# Refining an antibody Fv against an HPr domain-containing protein

The target was an HPr domain-containing protein from Bacillota.

Target sequence: MKTVQVYLNSIQKVNSFSHELEQFDNDFDLVSGRYIVDAKSVMGIFSLDLNEPTTLNIHATDSEMGPILEAIKPYIVSEDPK

Starting heavy (HC) and light (LC) chains, each numbered sequentially: VH: QVQLQESGPGLVKPSETLSLTCTVSGFSVSTGLLHWVRQAPGKGLEWLGVIDNNGRILYNTPFTSRLTISVDTSKNQFSLKLSSVTAADTAVYYCARLDEIHPPHWGQGTLVTVSS VL: EIVLTQSPDFQSVTPKEKVTITCRASQSVRKYLHWYQQKPDQSPKLLIKHASTLESGIPSRFSGSGSGTDFTLTINSLEAEDAATYYCQQDSSSTLTFGQGTKLEIK

In silico complex, binder last:
Amino acid sequence: MKTVQVYLNSIQKVNSFSHELEQFDNDFDLVSGRYIVDAKSVMGIFSLDLNEPTTLNIHATDSEMGPILEAIKPYIVSEDPK
Amino acid sequence: QVQLQESGPGLVKPSETLSLTCTVSGFSVSTGLLHWVRQAPGKGLEWLGVIDNNGRILYNTPFTSRLTISVDTSKNQFSLKLSSVTAADTAVYYCARLDEIHPPHWGQGTLVTVSS
Amino acid sequence: EIVLTQSPDFQSVTPKEKVTITCRASQSVRKYLHWYQQKPDQSPKLLIKHASTLESGIPSRFSGSGSGTDFTLTINSLEAEDAATYYCQQDSSSTLTFGQGTKLEIK
């Protein structure tokens, strides 16, 4: 399992993000505080507070991870200055 | 204890605006997904729209030109306005919290009749 | 828009029988299909979420199955209190739709 931060602050992003994940058979959890939803569920994503980045848990093998990360790259928060 | 309760005029004249309020207790209107659903007498359930905790709204397509959903956080209420009503808008109107993170809760429903 | 078509529209049933209600979606809704029960003059009550997950407090005689476009609600041994109208509902995309409903009456 790998964890990334995503920022889904518009209806368009939520729809396209969920659509990108649908091409993979893997399980994806979107986490905000104590709440966990299926990241392939548009209504699930909207159930969360989207004002801040949310945590995406990716349940995938090492060989599956690359294509997944490439597909969702536009939504990943690229931020930690080291 | 989570509760939702619809209120508003039970009778509305054709061509006027139907206005309803859902008063919420046991949770804040700024949490979860808040829906309006209606049911014409003897008919099935029809989804009208939803508002999320960020004020984003999705309307059912046939209603996009006539329907406004809004929230008043200071009163812990959210509201529905449906303009240019006809007899076809006669229904029981429900408010509900339906999302992926909370147990579902529905209001009791309120009948609105559109008649001259 | 995703259209949900239920079958049958109406069924007269005998207590203790197994009852099956189907819901067909016009396009895939994956697992995001839910079943509601509505008794006269009452609000809808969620029975099954995500095709097959029984909601808390719902009797185990209710079960759901299916994925994609074809779904089934089963009542394994009908009780008199199960006389109601049943709706499938999907939220696989940014809109919700309900099936037209299936009314069950007791013979």

All structures and binding effects described here were computed, not measured.

## The HC loops and the LC rim

Round 1 tested HC L33W/N54Y. HC L33 had rested against target M43, F46 and S47, while HC N54 had hydrogen-bonded to target N51. Predicted binding was greatly reduced. No reliable complex emerged, so the cause was uncertain, although tryptophan may have been too bulky for the leucine's space.

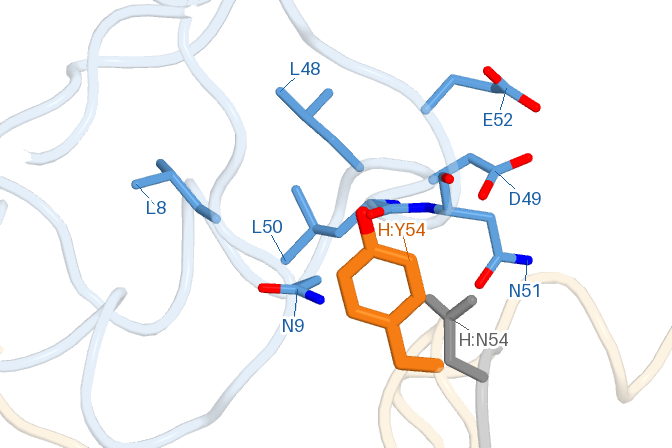
HC N54Y laid onto the earlier pose, with the old side chain gray, the new one orange and target residues, including D49 and N51, blue. Dashes in these pictures mark polar contacts in a single prediction; the text counts only contacts that most of the models share.

Round 2 made HC N53F/H102D in the template (the best design so far, here still the start). HC N53 had grazed target L48 and D49, and HC H102 had grazed target Y35. The pair was predicted to diminish binding. The phenylalanine settled against L48 and D49, while the aspartate made no lasting contact. Covering the charged D49 with a nonpolar ring may have been costly.

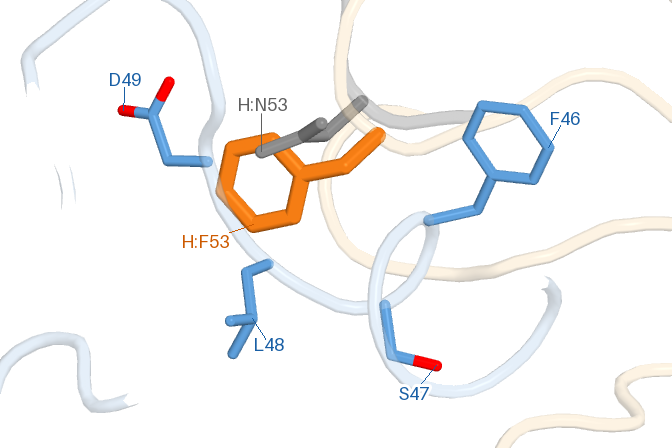
HC N53F with target F46, S47, L48 and D49.

Round 3 introduced LC R30E/S93M. LC R30 had leaned on target K40 and hydrogen-bonded to its backbone; LC S93 had only brushed target V42 and M43. Predicted binding was sharply reduced, and the Fv could not be placed with confidence. Glutamate cannot donate arginine's hydrogen bond, and its charge may have repelled target D38.

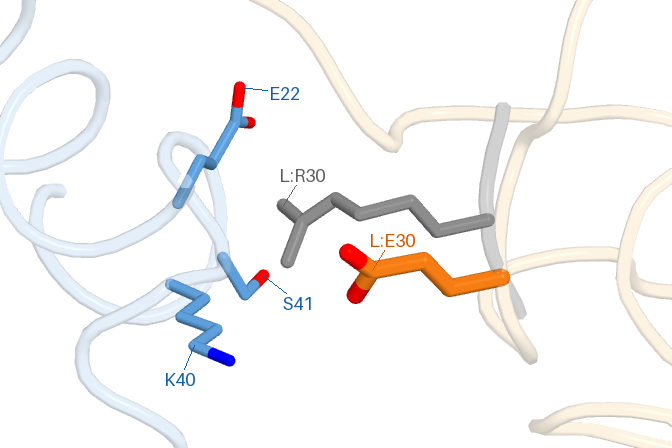
LC R30E with target E22, K40 and S41.

## The CDR3 loops and the target helix at M43

Round 4 combined HC N54D/E100Q with LC S92L/S94L. HC N54 had bonded to target N51, and HC E100 had touched target G44 while its backbone bonded to S47. Both LC serines had skimmed target V42, with S94 also near N15 and M43.

Predicted binding was improved, and this variant became the template. HC Q100 kept the glutamate's contacts, added a hydrogen bond to target S41 and reached M43. LC L92 lay against S41, its backbone bonding to that residue and to the backbones of V42 and M43. LC L94 covered target M43 and F46. HC D54 retained the N51 bond, though close to the like-charged target D49. Better hydrogen bonding and nonpolar burial at the helix probably outweighed the loss of the LC R30 bond and of HC L58's contacts with target I11 and F46.

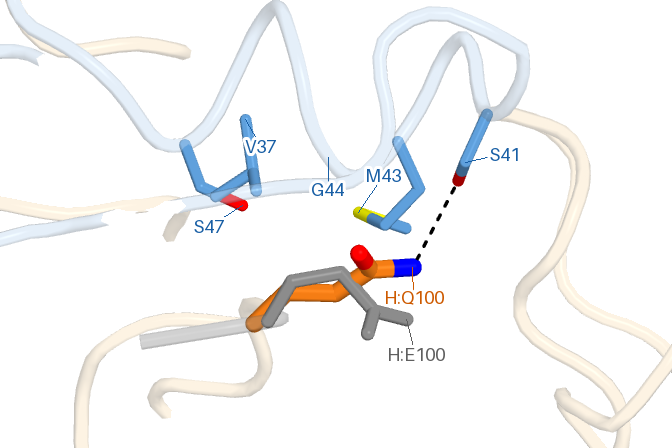
HC E100Q with target S41, M43, G44 and S47.

Round 5 paired HC H35A with LC Y32F. The histidine had lightly touched target M43, and the tyrosine had both packed against and hydrogen-bonded to target D38. The replacements were predicted to diminish binding severely, leaving no dependable structure. Removing the hydroxyl may have deprived D38 of a partner, while alanine could have left a cavity beneath the loops.

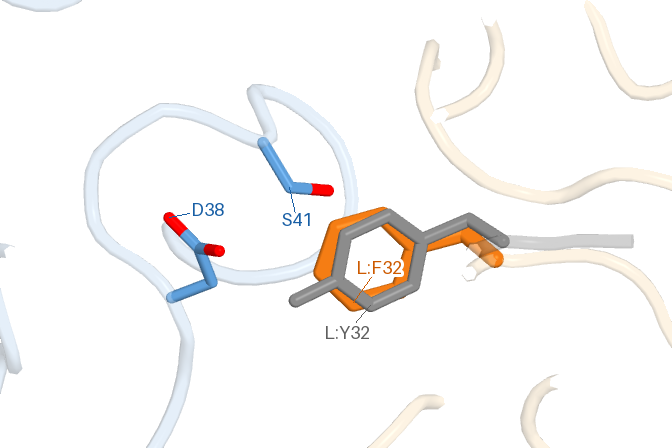
LC Y32F with target D38 and S41.

Round 6 tried HC G55E/I101G and LC L92G/L94Y. HC G55 had made no persistent contact, HC I101 had lain against target Y35 and S47, and the LC leucines had engaged target S41, V42, M43 and F46. Predicted binding was greatly reduced, with no trustworthy pose. The new glycines plausibly removed packing and loosened both CDR3 loops.

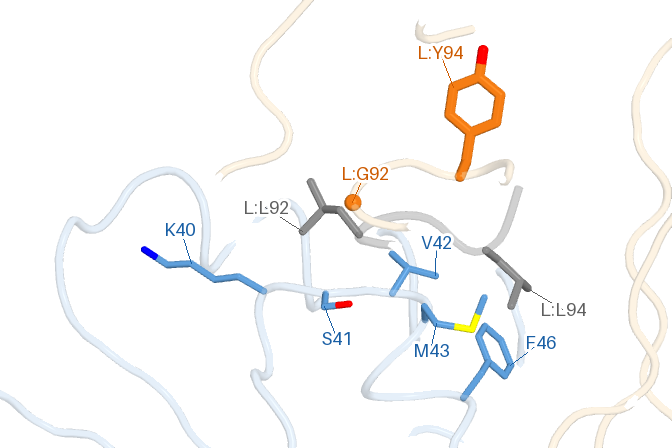
LC L92G/L94Y laid onto the earlier pose, with target S41, V42, M43 and F46.

In round 7, HC D99R and LC S93V replaced an aspartate resting on target S47 and a serine grazing target M43. A large reduction in predicted binding followed. No convincing complex was available to explain it, but a longer, oppositely charged side chain may have disrupted HC CDR3.

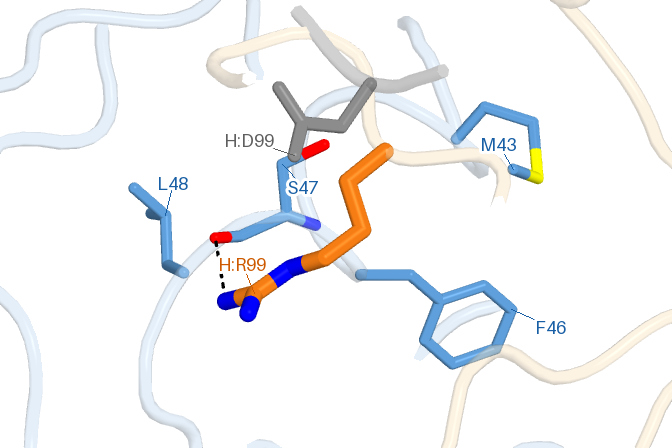
HC D99R with target M43, F46, S47 and L48.

Round 8 examined LC L92I/L94A. LC L92 had touched target S41 and made backbone bonds to S41, V42 and M43, while LC L94 had covered M43 and F46. Predicted binding was essentially unchanged, and the template was kept. Isoleucine preserved the leucine's contacts, as suits a largely backbone-mediated interaction. Alanine lost M43 but still met F46, suggesting that bulk there was not essential.

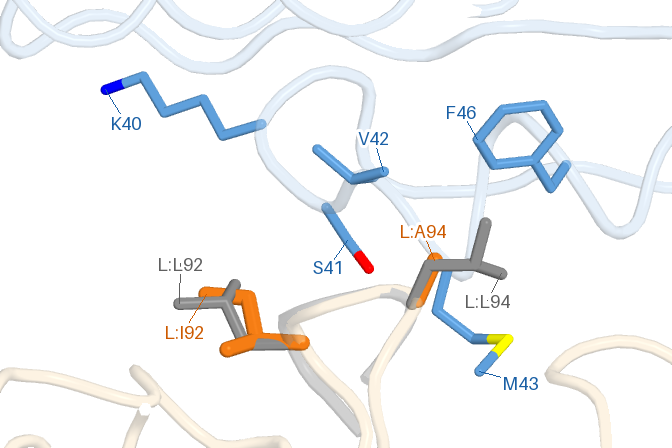
LC L92I/L94A with target S41, V42, M43 and F46.

Round 9 brought together HC Q100M and LC L96W. Both old residues had contacted target M43, and the glutamine had also engaged S41, G44 and S47. Predicted binding was reduced. Methionine kept the other contacts but lost the S41 hydrogen bond, and tryptophan still met M43. LC L92 let go of S41 and LC L94 of M43, although HC N53 gained a bond to the S47 backbone. Lost polar pairing, crowding by tryptophan, or both could have been responsible.

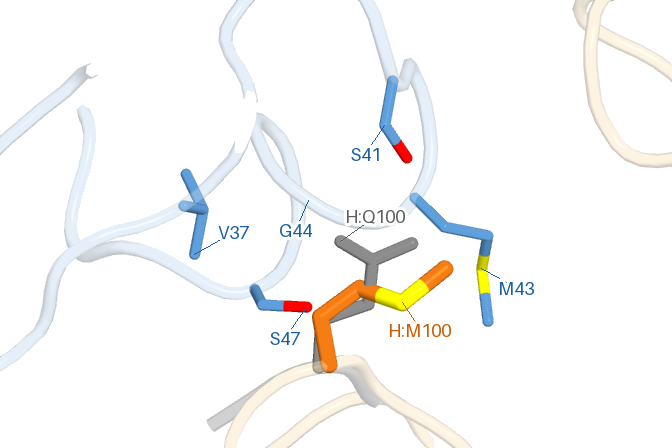
HC Q100M with target S41, M43, G44 and S47.

Round 10 applied HC D54I/H102W and LC D91V/L94S. HC D54 had bonded to target N51 near D49, and HC H102 had brushed target Y35. Both LC residues had pressed on target M43, with L94 also on F46. The set was predicted to diminish binding greatly and gave no reliable placement. Disturbing the surroundings of M43 was one possible cause among several.

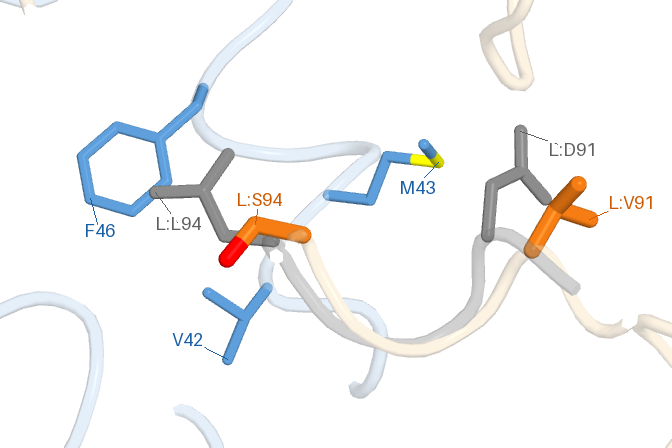
LC D91V/L94S with target V42, M43 and F46.

## HC CDR2 and the LC loops on either side of the helix

Round 11 comprised HC R56S and LC R30L/L92N/S93M. HC R56 had touched target I11 and bonded to the N9 backbone. In this template, LC R30 had formed a salt bridge with target D38 and leaned on K40, LC L92 had held S41 through M43, and LC S93 had skimmed M43.

Predicted binding was reduced. HC S56 lost steady contact, LC L30 merely grazed K40, and LC N92 kept only the backbone bond to V42. LC M93 remained peripheral. A new bond from HC N53 to the target L48 backbone apparently could not offset the lost packing and charge pairing.

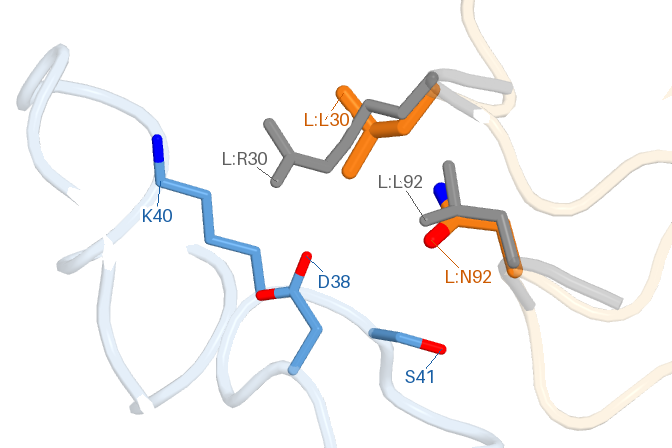
LC R30L/L92N with target D38, K40 and S41.

Round 12 tested HC D52L with LC Y32N. The aspartate had scarcely reached target F46, while the tyrosine had lain against target D38 and hydrogen-bonded to it. The pair was predicted to boost binding and was carried forward. HC L52 packed against F46, a better chemical match for an aromatic ring. LC N32 kept the D38 bond, and its smaller size perhaps made room for LC R30, which now rested on D38 and formed a salt bridge with target D27. HC N53 gained a bond to the F46 backbone. HC D54 lost both its bond to target N51 and its unfavorable approach to D49, and HC R56 released target N9.

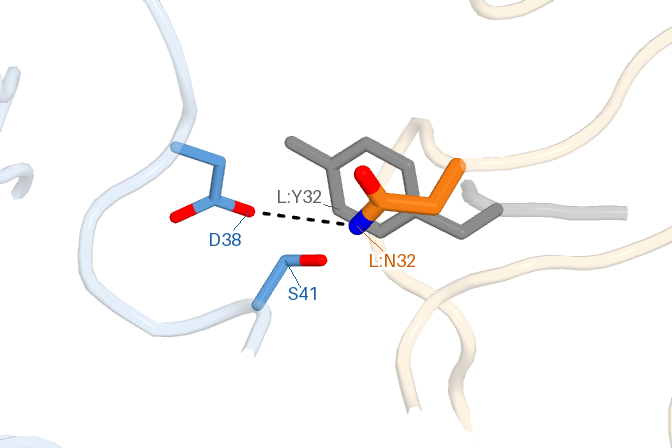
LC Y32N with target D38 and S41.

Round 13 introduced HC L52T/R56K and LC L94F/L96T. HC L52 had contacted target F46, and HC R56 target I11. LC L94 had covered target V42, M43 and F46, with LC L96 just reaching M43. Predicted binding was reduced. The HC replacements kept their partners, LC F94 added I11, and LC T96 lost touch. These contacts did not clearly explain the result, though the threonines may have buried less nonpolar surface than the leucines.

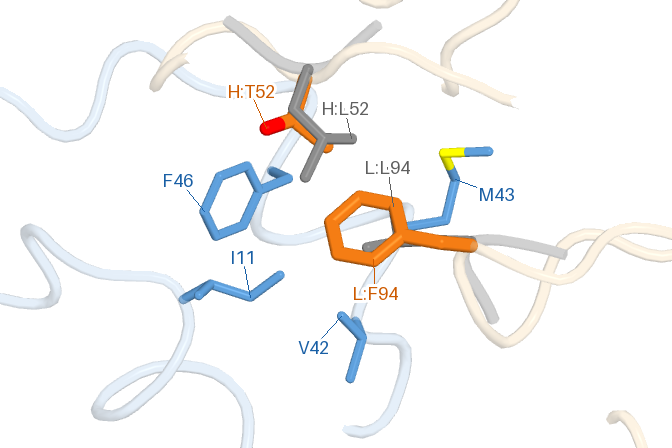
LC L94F and HC L52T with target I11, V42, M43 and F46.

Round 14 made HC R56I and LC S93T, where arginine had rested on target I11 and serine had brushed target M43. Predicted binding was improved, and both replacements entered the template. Each kept its predecessor's contact, while HC N53 lost its bond to target F46, so the contacts offered little explanation. Isoleucine may simply have suited the nonpolar I11 better than a flexible, charged side chain.

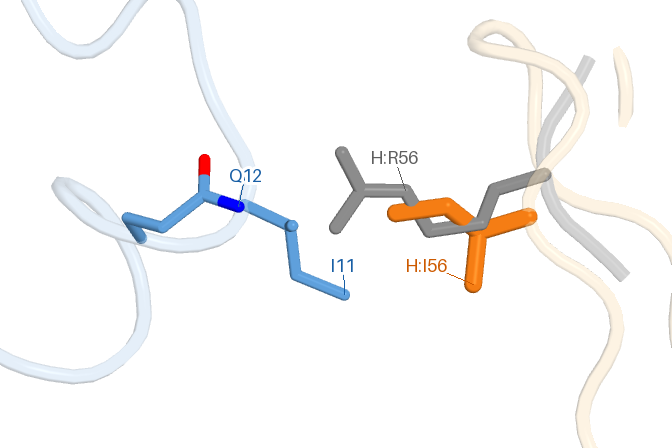
HC R56I with target I11 and Q12.

Round 15 combined HC N53S with LC N32Y. HC N53 had grazed target F46, and LC N32 had bonded to target D38. The replacements were predicted to diminish binding greatly. Serine still grazed F46, and tyrosine kept the bond while packing against D38 and S41. HC L58, HC Q100 and LC L96 also gained contacts, but LC R30 lost its D27 salt bridge and its packing on D38. This mirror image of round 12 suggested that tyrosine kept the arginine from a more favorable position, although the serine could also have contributed.

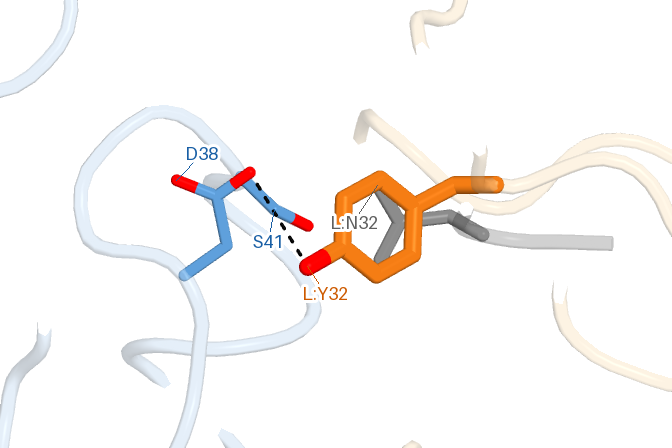
LC N32Y with target D38 and S41.

Round 16 tried LC N32R/L92I. The asparagine had bonded to target D38, and the leucine had engaged target S41 through M43. Predicted binding was strongly reduced, and no credible pose was found. Because LC L92I had been tolerated in round 8, the arginine was the likelier cause, perhaps crowding or repelling LC R30.

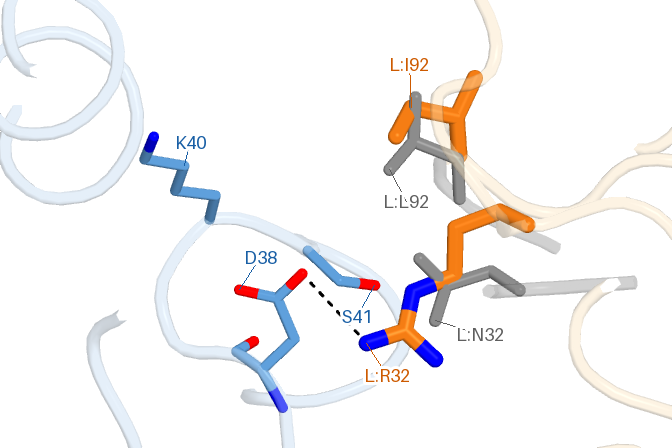
LC N32R/L92I with target D38, K40 and S41.

## The whole interface

The best design came from round 14, with predicted binding greatly improved over the start. It carried HC D52L/N54D/R56I/E100Q and LC Y32N/S92L/S93T/S94L.

Final sequence: VH: QVQLQESGPGLVKPSETLSLTCTVSGFSVSTGLLHWVRQAPGKGLEWLGVILNDGIILYNTPFTSRLTISVDTSKNQFSLKLSSVTAADTAVYYCARLDQIHPPHWGQGTLVTVSS VL: EIVLTQSPDFQSVTPKEKVTITCRASQSVRKNLHWYQQKPDQSPKLLIKHASTLESGIPSRFSGSGSGTDFTLTINSLEAEDAATYYCQQDLTLTLTFGQGTKLEIK

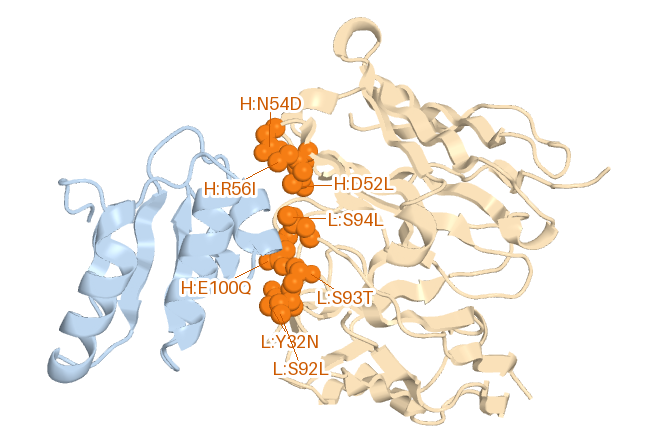
The final complex, with the target pale blue, the binder pale orange and side chains that differ from the start as orange spheres.

Although no replacement was tested alone, the predictions favored aliphatic cover for the target's nonpolar patch: HC L33 and LC L94 on M43, HC L52 on F46, and HC I56 on I11. HC I101 covered target Y35 and S47, while HC D99 and LC D91 stayed against S47 and M43, respectively.

Around that patch, they favored well-placed polar partners. These were an amide at HC 100 for target S41, leucine or isoleucine at LC 92 with its backbone bonded to S41 through M43, arginine at LC 30 for target D27 and D38, and a small hydrogen-bond donor at LC 32 for D38.

The predictions disfavored variants with tryptophan at HC 33 or LC 96, glycine at contacting CDR3 positions, reversed charge at LC 30 or HC 99, or a large residue in place of LC N32. Additional contacts did not reliably improve predicted binding; chemical fit and room for neighboring side chains appeared to matter more.